The target is an ABM domain-containing protein from a Myxococcales bacterium, and the sequence used here may be a single domain of it.

Target sequence: MSYGRITTVEFNSEQDAEQLKVHYRENAPATFPDAEMMISIQTGPTTAVAVSIYPTKESLDASNEARNALLEGYKASIKSVETIEGEVNLAFAR

The starting design is an 87-residue minibinder: MIEEEVEKVVRQMLNIALPLFKKGALSVDEMMTRPNGNRFRLLIDLKRNSDGEVELSITPEASDPETKKLFKAKIEKRKKKIEKELQ

Folding the sequences together gives this model.
């Protein structure tokens, strides 16, 4: 049963947002190898939303250690983080 | 076969990304793994140049070399139309 995580991040500055954006695009696929889909969106100069889909809740839960380490490493850049998790009932693209 | 799969992935990824840019997104980075194990990635950054014109940096990648070549070609073919649409 596929399970998803949505993370919304507010950054302290545009430079902080750029720094994490570059790191995430370079490293996220390797850091989160069990994710079957990832999308990261810069929604504004200091805002980002990331969506990840995992094959199971267990595989998503197993990713939390690496995720928490990433967020901790960038805590000086991050103003706020909001996280929502849930079962994926539909994933479709035309 | 492979061309149809790549065409479908191109459409799917752009159908997600383009509306987000129309709503003000500045960057969209998508990655998906197909059931056959083939992985696709599409990174789009949007900037406005000194004249106020939209410039896109579009970086398509895929795990299989044959797929990657076709994916890049299909994206490049669409780049100017996408840039015009997002002005």

The site comprises a target strand running from Glu36 to Gly44, a helix bearing Lys21, Arg25 and Pro29, and the chain's end at Ala93 and Arg94. The binder pairs its first strand with the target strand through backbone hydrogen bonds. Its second strand faces the target helix, while its first helix meets the target's Ile39, Ile41 and terminal residues.

All structures and binding outcomes described here are computed, and none is measured. Each candidate is compared with its parent, the best design up to that point.

The first candidate changes leucine 26 to serine and serine 27 to tyrosine. In the parent, both form backbone hydrogen bonds with the target's Gln42; the leucine also rests against Gly44 and Pro45, and the serine hydrogen-bonds to Arg25. For this variant, the interface is predicted to bind far worse. No reliable bound arrangement emerges. Lost hydrophobic cover and a bulky ring beside it could each unsettle this end of the strand.

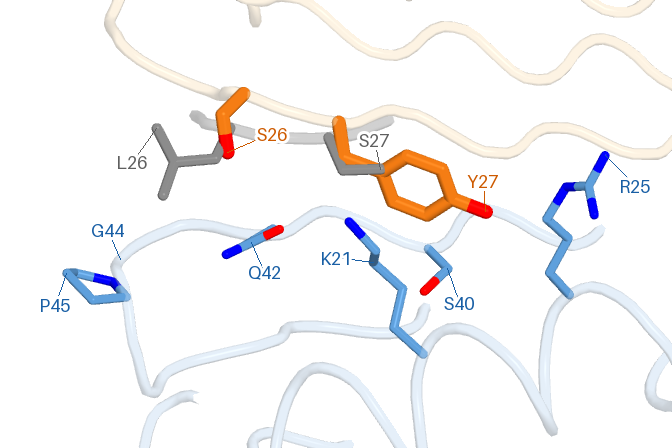
Leucine 26 to serine and serine 27 to tyrosine near the target's Arg25, Gln42 and Pro45, with old side chains gray, new ones orange and target residues blue. In every panel, a dashed line is a polar contact in that particular model; some don't hold up in repeat predictions, and the text doesn't count them.

The next substitutions are aspartate 29 to asparagine and glutamate 30 to phenylalanine. The aspartate pairs its backbone with the target's Ser40, and the glutamate lies against Ile39. With these introduced, predicted affinity falls steeply. The binder cannot be placed with confidence. Both changes remove negative charge from a strand running near the target's Arg25, which may contribute.

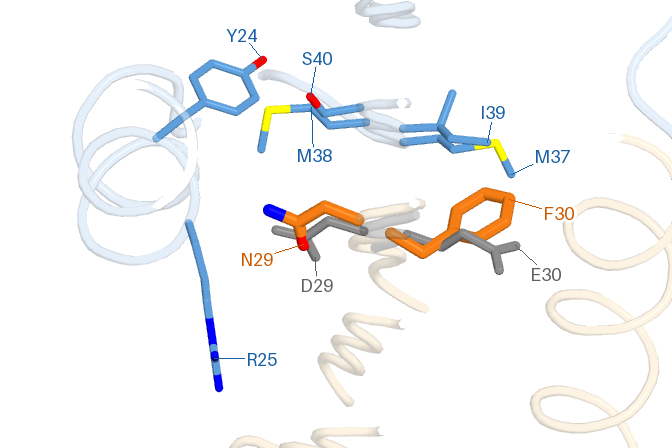
Aspartate 29 to asparagine and glutamate 30 to phenylalanine, with the target's Arg25, Ile39 and Ser40.

Aspartate 29 to asparagine is then combined with leucine 26 to proline, at positions whose backbones bond to the target's Ser40 and Gln42, respectively. Swapping these in is expected to leave a much weaker binder, and its position is uncertain. Proline lacks an amide hydrogen and fits poorly in paired strands, though the asparagine may share responsibility.

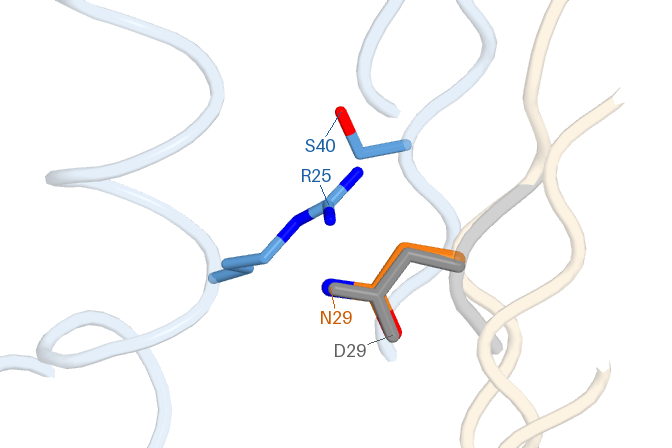
Aspartate 29 to asparagine, overlaid on the parent's pose beside the target's Arg25 and Ser40.

Another candidate changes threonine 33 to asparagine and arginine 39 to threonine. The original threonine pairs its backbone with the target's Glu36, while the arginine only grazes Pro29. The prediction marks this as probably a far worse binder, without a settled complex. Asparagine favors strands less than beta-branched threonine does, so the end of the pairing may fray.

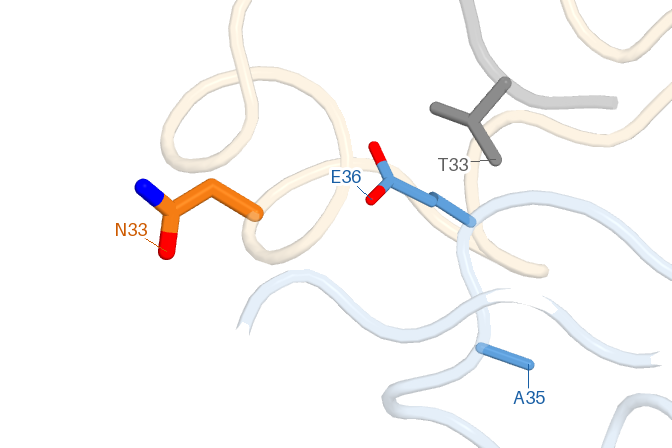
Threonine 33 to asparagine, overlaid on the parent's pose near the target's Ala35 and Glu36.

Glutamine 12 to tyrosine comes with aspartate 29 to tyrosine. The glutamine touches the target's Ala93 and hydrogen-bonds to its backbone; the aspartate pairs with Ser40. In the model, the combination appears severely detrimental to binding. No dependable structure shows where the rings go, but crowding or the loss of the acid could be responsible.

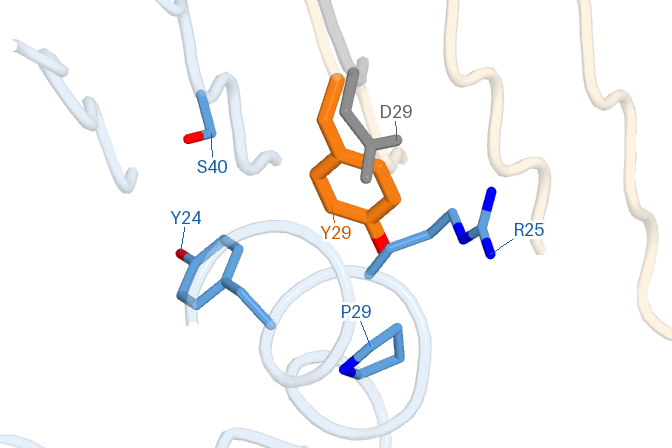
Aspartate 29 to tyrosine among the target's Tyr24, Arg25, Pro29 and Ser40.

On the binder's first helix, isoleucine 16 to tyrosine and leucine 20 to tyrosine replace residues that sit against the target's Ile39 and Ile41, respectively. This variant's interface is computed to bind far worse, and the partners find no convincing fit. A patch of aliphatic side chains plausibly has little room for two large rings with polar tips.

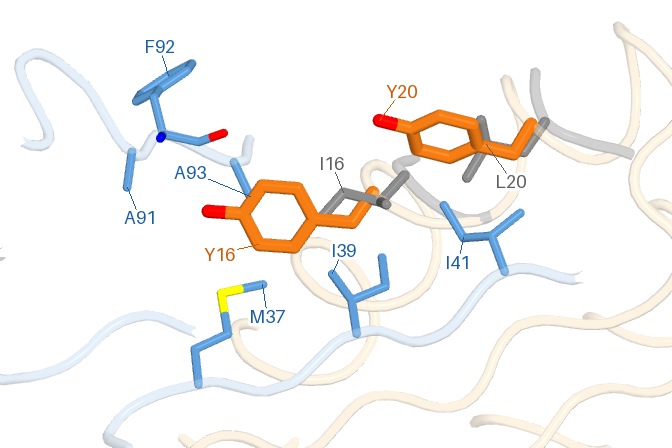
Isoleucine 16 to tyrosine and leucine 20 to tyrosine, facing the target's Ile39, Ile41 and Phe92.

Next come alanine 25 to histidine and leucine 26 to histidine. The alanine, in a loop, brushes the target's Ile41 through Thr43, and the leucine covers Gln42, Gly44 and Pro45. With both histidines introduced, modelled affinity drops sharply and the binding mode is unresolved. Polar rings may suit neither the loop nor the surface the leucine covered.

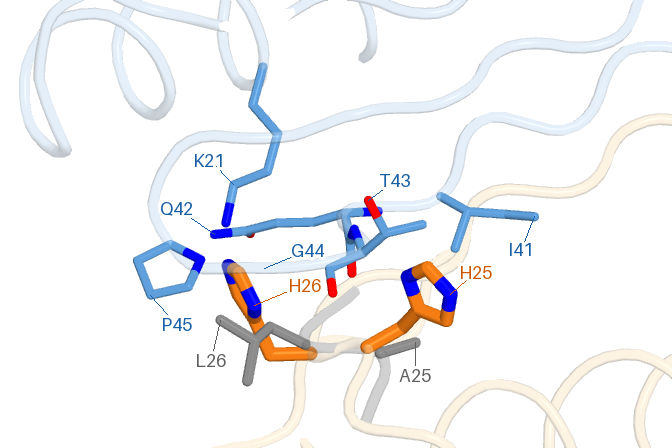
Alanine 25 to histidine and leucine 26 to histidine, overlaid on the parent's pose along the target's Ile41 to Pro45.

Lysine 8 to arginine is paired with arginine 39 to threonine. The lysine has no lasting contact with the target, and the arginine only skims its Pro29. Swapping these in is predicted to give a stronger binder, which becomes the parent. Neither new residue holds a steady contact, so the contacts do not explain the gain. Threonine 39 is evidently tolerable, which casts suspicion on asparagine 33 in the earlier pairing.

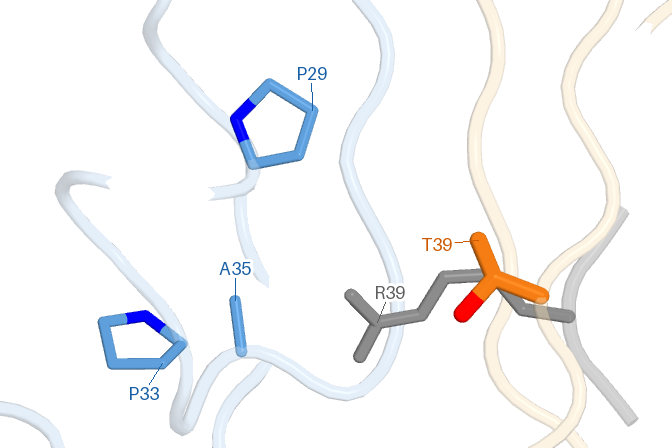
Arginine 39 to threonine, with the target's Pro29, Pro33 and Ala35.

The following candidate carries arginine 11 to lysine and aspartate 45 to leucine. The arginine makes glancing contact with the target's Arg94, whereas the aspartate forms salt bridges with Lys21 and Arg25. By prediction, this is probably a much poorer binder. No trustworthy complex results. Leucine cannot pair with either positive charge, making it a likelier cause than the conservative change at position 11.

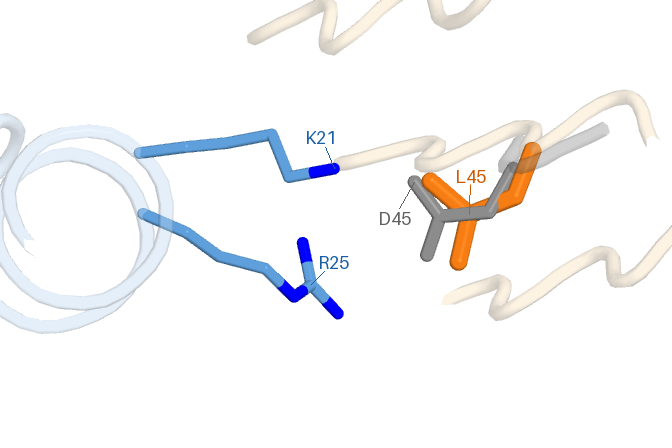
Aspartate 45 to leucine opposite the target's Lys21 and Arg25.

Leucine 26 to methionine and aspartate 45 to glutamate alter the residue covering the target's Gln42, Gly44 and Pro45 and the one bridging Lys21 and Arg25. The pair appears detrimental to predicted binding, and the parent stays. Both new residues keep those contacts, but the glutamate comes close to the target's Glu18, and the binder's Ser27 loses its hydrogen bond to the target's Arg25. The longer acid may be reaching into repulsion, although the methionine's effect cannot be separated.

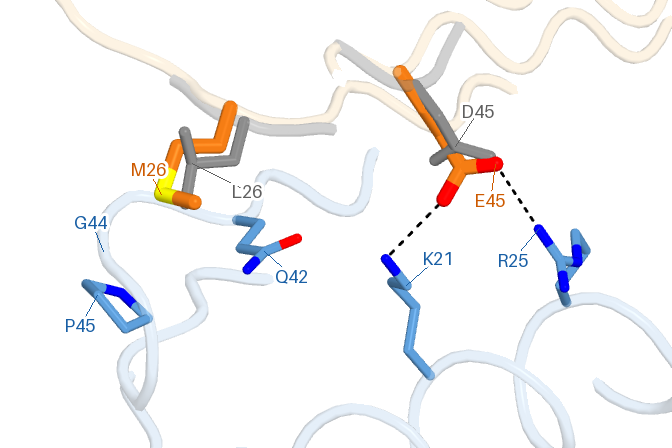
Leucine 26 to methionine and aspartate 45 to glutamate, with the target's Lys21, Arg25, Gln42 and Pro45.

Glutamine 12 to methionine accompanies leucine 43 to aspartate. The glutamine touches and hydrogen-bonds to the target's Ala93, and the leucine leans against Arg25. For this variant, the interface is predicted to bind far better, and both substitutions are carried forward. Methionine keeps the Ala93 contact without the hydrogen bond, and aspartate still lies against Arg25. The binder's Ile16 and Met32 pick up contacts with the target's Ile39 and Met37, respectively, while its Ser27 lets go of the target's Arg25. Better hydrophobic packing and an added acid beside the arginine are both plausible contributors.

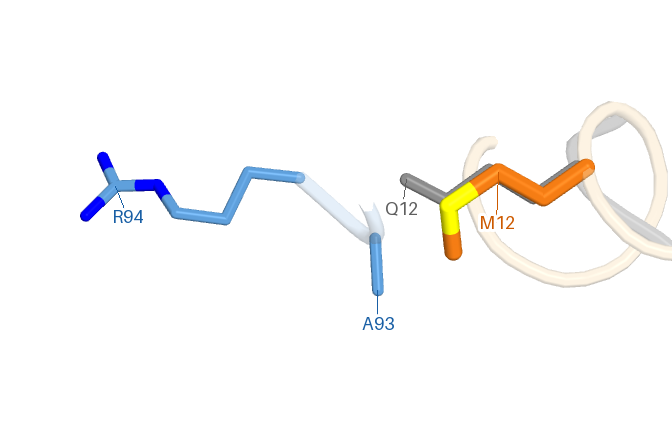
Glutamine 12 to methionine beside the target's Ala93 and Arg94.

Alanine 25 to histidine is now tried with arginine 41 to glutamate. The alanine lightly touches the target's Ile41 through Thr43; the arginine hydrogen-bonds to the backbone of the target's Arg25 and rests on Pro29. With these introduced, computed affinity falls a long way, leaving no credible placement. Glutamate cannot donate that hydrogen bond, but the histidine also featured in an earlier loss.

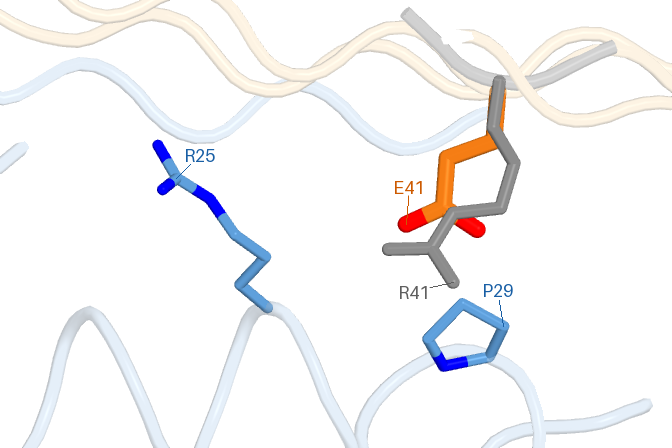
Arginine 41 to glutamate, overlaid on the parent's pose near the target's Arg25 and Pro29.

Valine 28 to phenylalanine and aspartate 29 to leucine lie in the middle of the paired strand. The valine has only faint contact with the target's Ile39 through Ile41, while the aspartate now forms a salt bridge with Arg25 as well as pairing with Ser40. The swap is expected to leave a far weaker binder, with no well-defined complex. Losing the salt bridge is a likely cost, consistent with the other replacements of this acid, and the ring may add crowding.

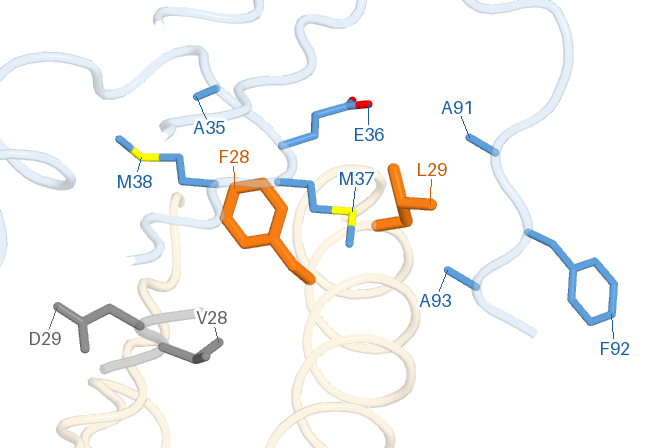
Valine 28 to phenylalanine and aspartate 29 to leucine, overlaid on the parent's pose, with the target's Met37, Met38 and Phe92.

Arginine 41 to isoleucine is combined with glutamate 61 to arginine. The original arginine contacts the target's Pro29 and bonds to the Arg25 backbone, while the glutamate, on the third strand, has no persistent target contact. The prediction labels this probably a better binder, and it becomes the parent. Isoleucine keeps the Pro29 contact, and the new arginine takes over the hydrogen bond to the Arg25 backbone. The binder's Met31 also gains contacts with the target's Pro29 and Ala35. Two residues seem to divide the work of one, giving the proline a nonpolar neighbor while preserving a donor.

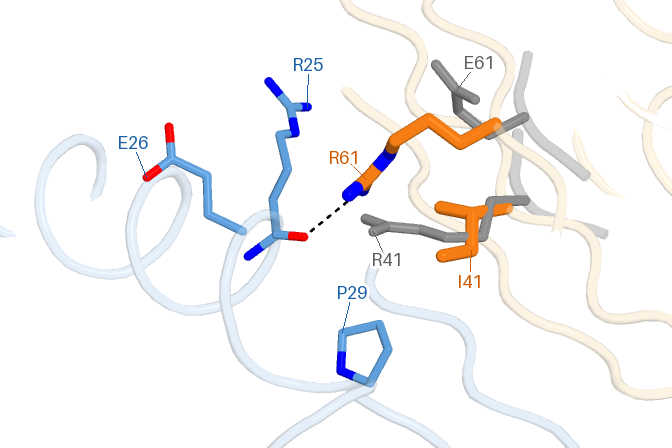
Arginine 41 to isoleucine and glutamate 61 to arginine, with the target's Arg25, Glu26 and Pro29.

A further candidate has glutamate 30 to valine and phenylalanine 40 to tyrosine. The glutamate just reaches the target's Met38 and Ile39, and the phenylalanine makes no steady contact across the interface. Together they appear highly detrimental to modelled binding. The complex is poorly determined, and such sparse contacts do not explain why.

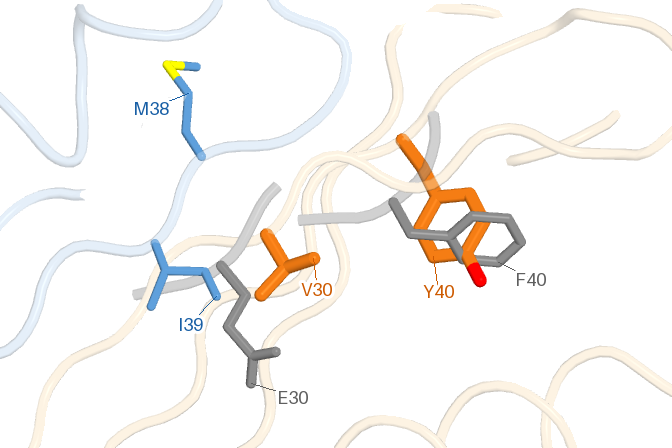
Glutamate 30 to valine and phenylalanine 40 to tyrosine, overlaid on the parent's pose near the target's Met38 and Ile39.

Threonine 33 to asparagine returns alongside aspartate 64 to threonine. Position 33 pairs with the target's Glu36, and the aspartate sits in a loop without regular target contact. The interface is predicted to bind far worse, and no clear binding mode emerges. A second loss with this asparagine supports the idea of a frayed strand, though the loop change could also matter.

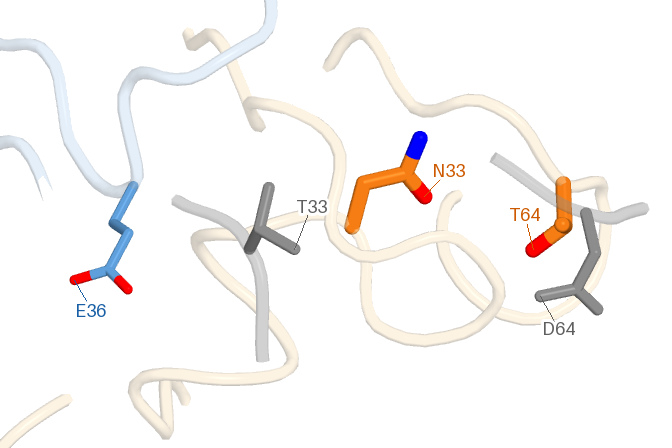
Threonine 33 to asparagine and aspartate 64 to threonine, overlaid on the parent's pose with the target's Glu36.

Arginine 11 to glutamate comes with serine 27 to proline. The arginine grazes the target's Arg94, and the serine holds Gln42 through backbone pairing and a further hydrogen bond. With these introduced, predicted affinity plunges and the binder's placement is doubtful. Proline probably interrupts the pairing, although the charge reversal is not tested alone.

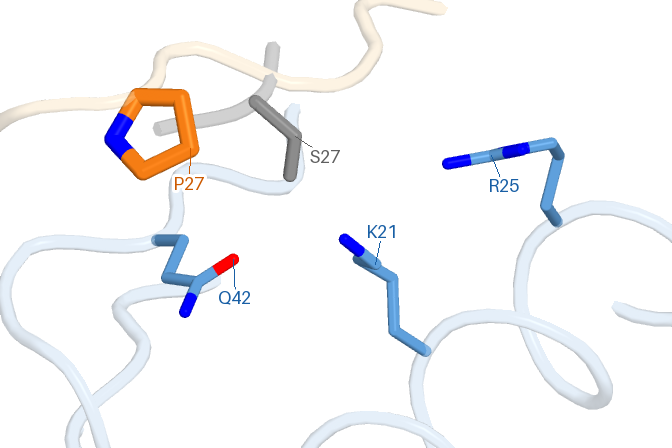
Serine 27 to proline near the target's Lys21, Arg25 and Gln42.

Isoleucine 16 to valine is joined by serine 27 to tyrosine. The isoleucine lies against the target's Ile39 and Ala93, and the serine hydrogen-bonds to Gln42. Swapping these in is expected to leave a much weaker binder, again without a reliable structure. Valine may fill the hydrophobic patch less fully, and tyrosine may be too large for the serine's place.

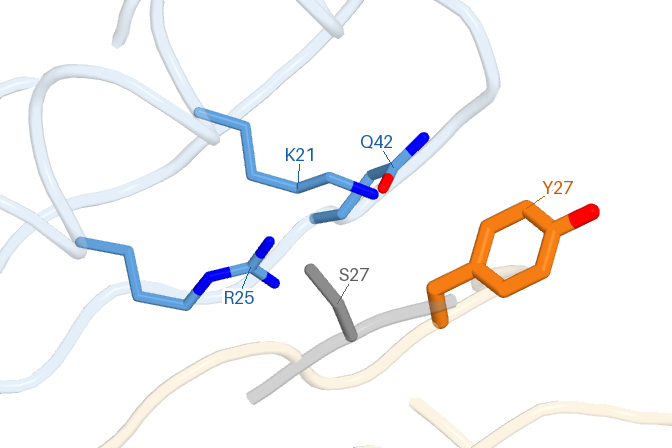
Serine 27 to tyrosine beside the target's Lys21, Arg25 and Gln42.

The best design overall carries lysine 8 to arginine, glutamine 12 to methionine, arginine 39 to threonine, arginine 41 to isoleucine, leucine 43 to aspartate and glutamate 61 to arginine. It is predicted to bind far better than the starting design, with a confidently modelled interface.

Its sequence is: MIEEEVERVVRMMLNIALPLFKKGALSVDEMMTRPNGNTFILDIDLKRNSDGEVELSITPRASDPETKKLFKAKIEKRKKKIEKELQ

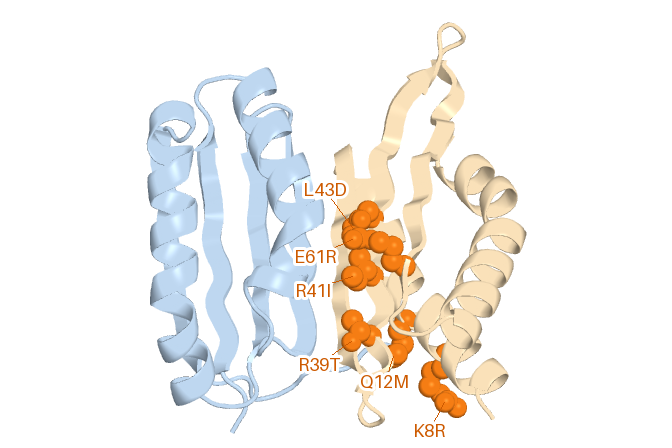
The whole final complex, with the target pale blue, the binder pale orange and side chains that differ from the start as orange spheres.

Because substitutions come in pairs, the preferences of single positions remain inferences. The predictions favor an intact binder strand, with Leu26, Ser27, Asp29, Met31 and Thr33 pairing along the target from Gln42 to Glu36. They favor short acids at binder positions 29, 43 and 45, around the target's Arg25 and Lys21, and a donor such as the binder's Arg61 for the Arg25 backbone. Nonpolar, nonaromatic side chains suit the remaining surface: the binder's Met12, Ile16 and Leu20 against the target's Ala93, Ile39 and Ile41, and the binder's Met31 and Ile41 against the target's Pro29. The binder's Asn15 anchors the backbone of the target's Arg94.

The predictions disfavor proline or asparagine in the paired strand, aromatic rings added to that strand or the adjoining helix face, replacement of the binder's Leu26, and removal of the acid at position 29 or 45. At position 45, even lengthening the acid risks repulsion from the target's Glu18.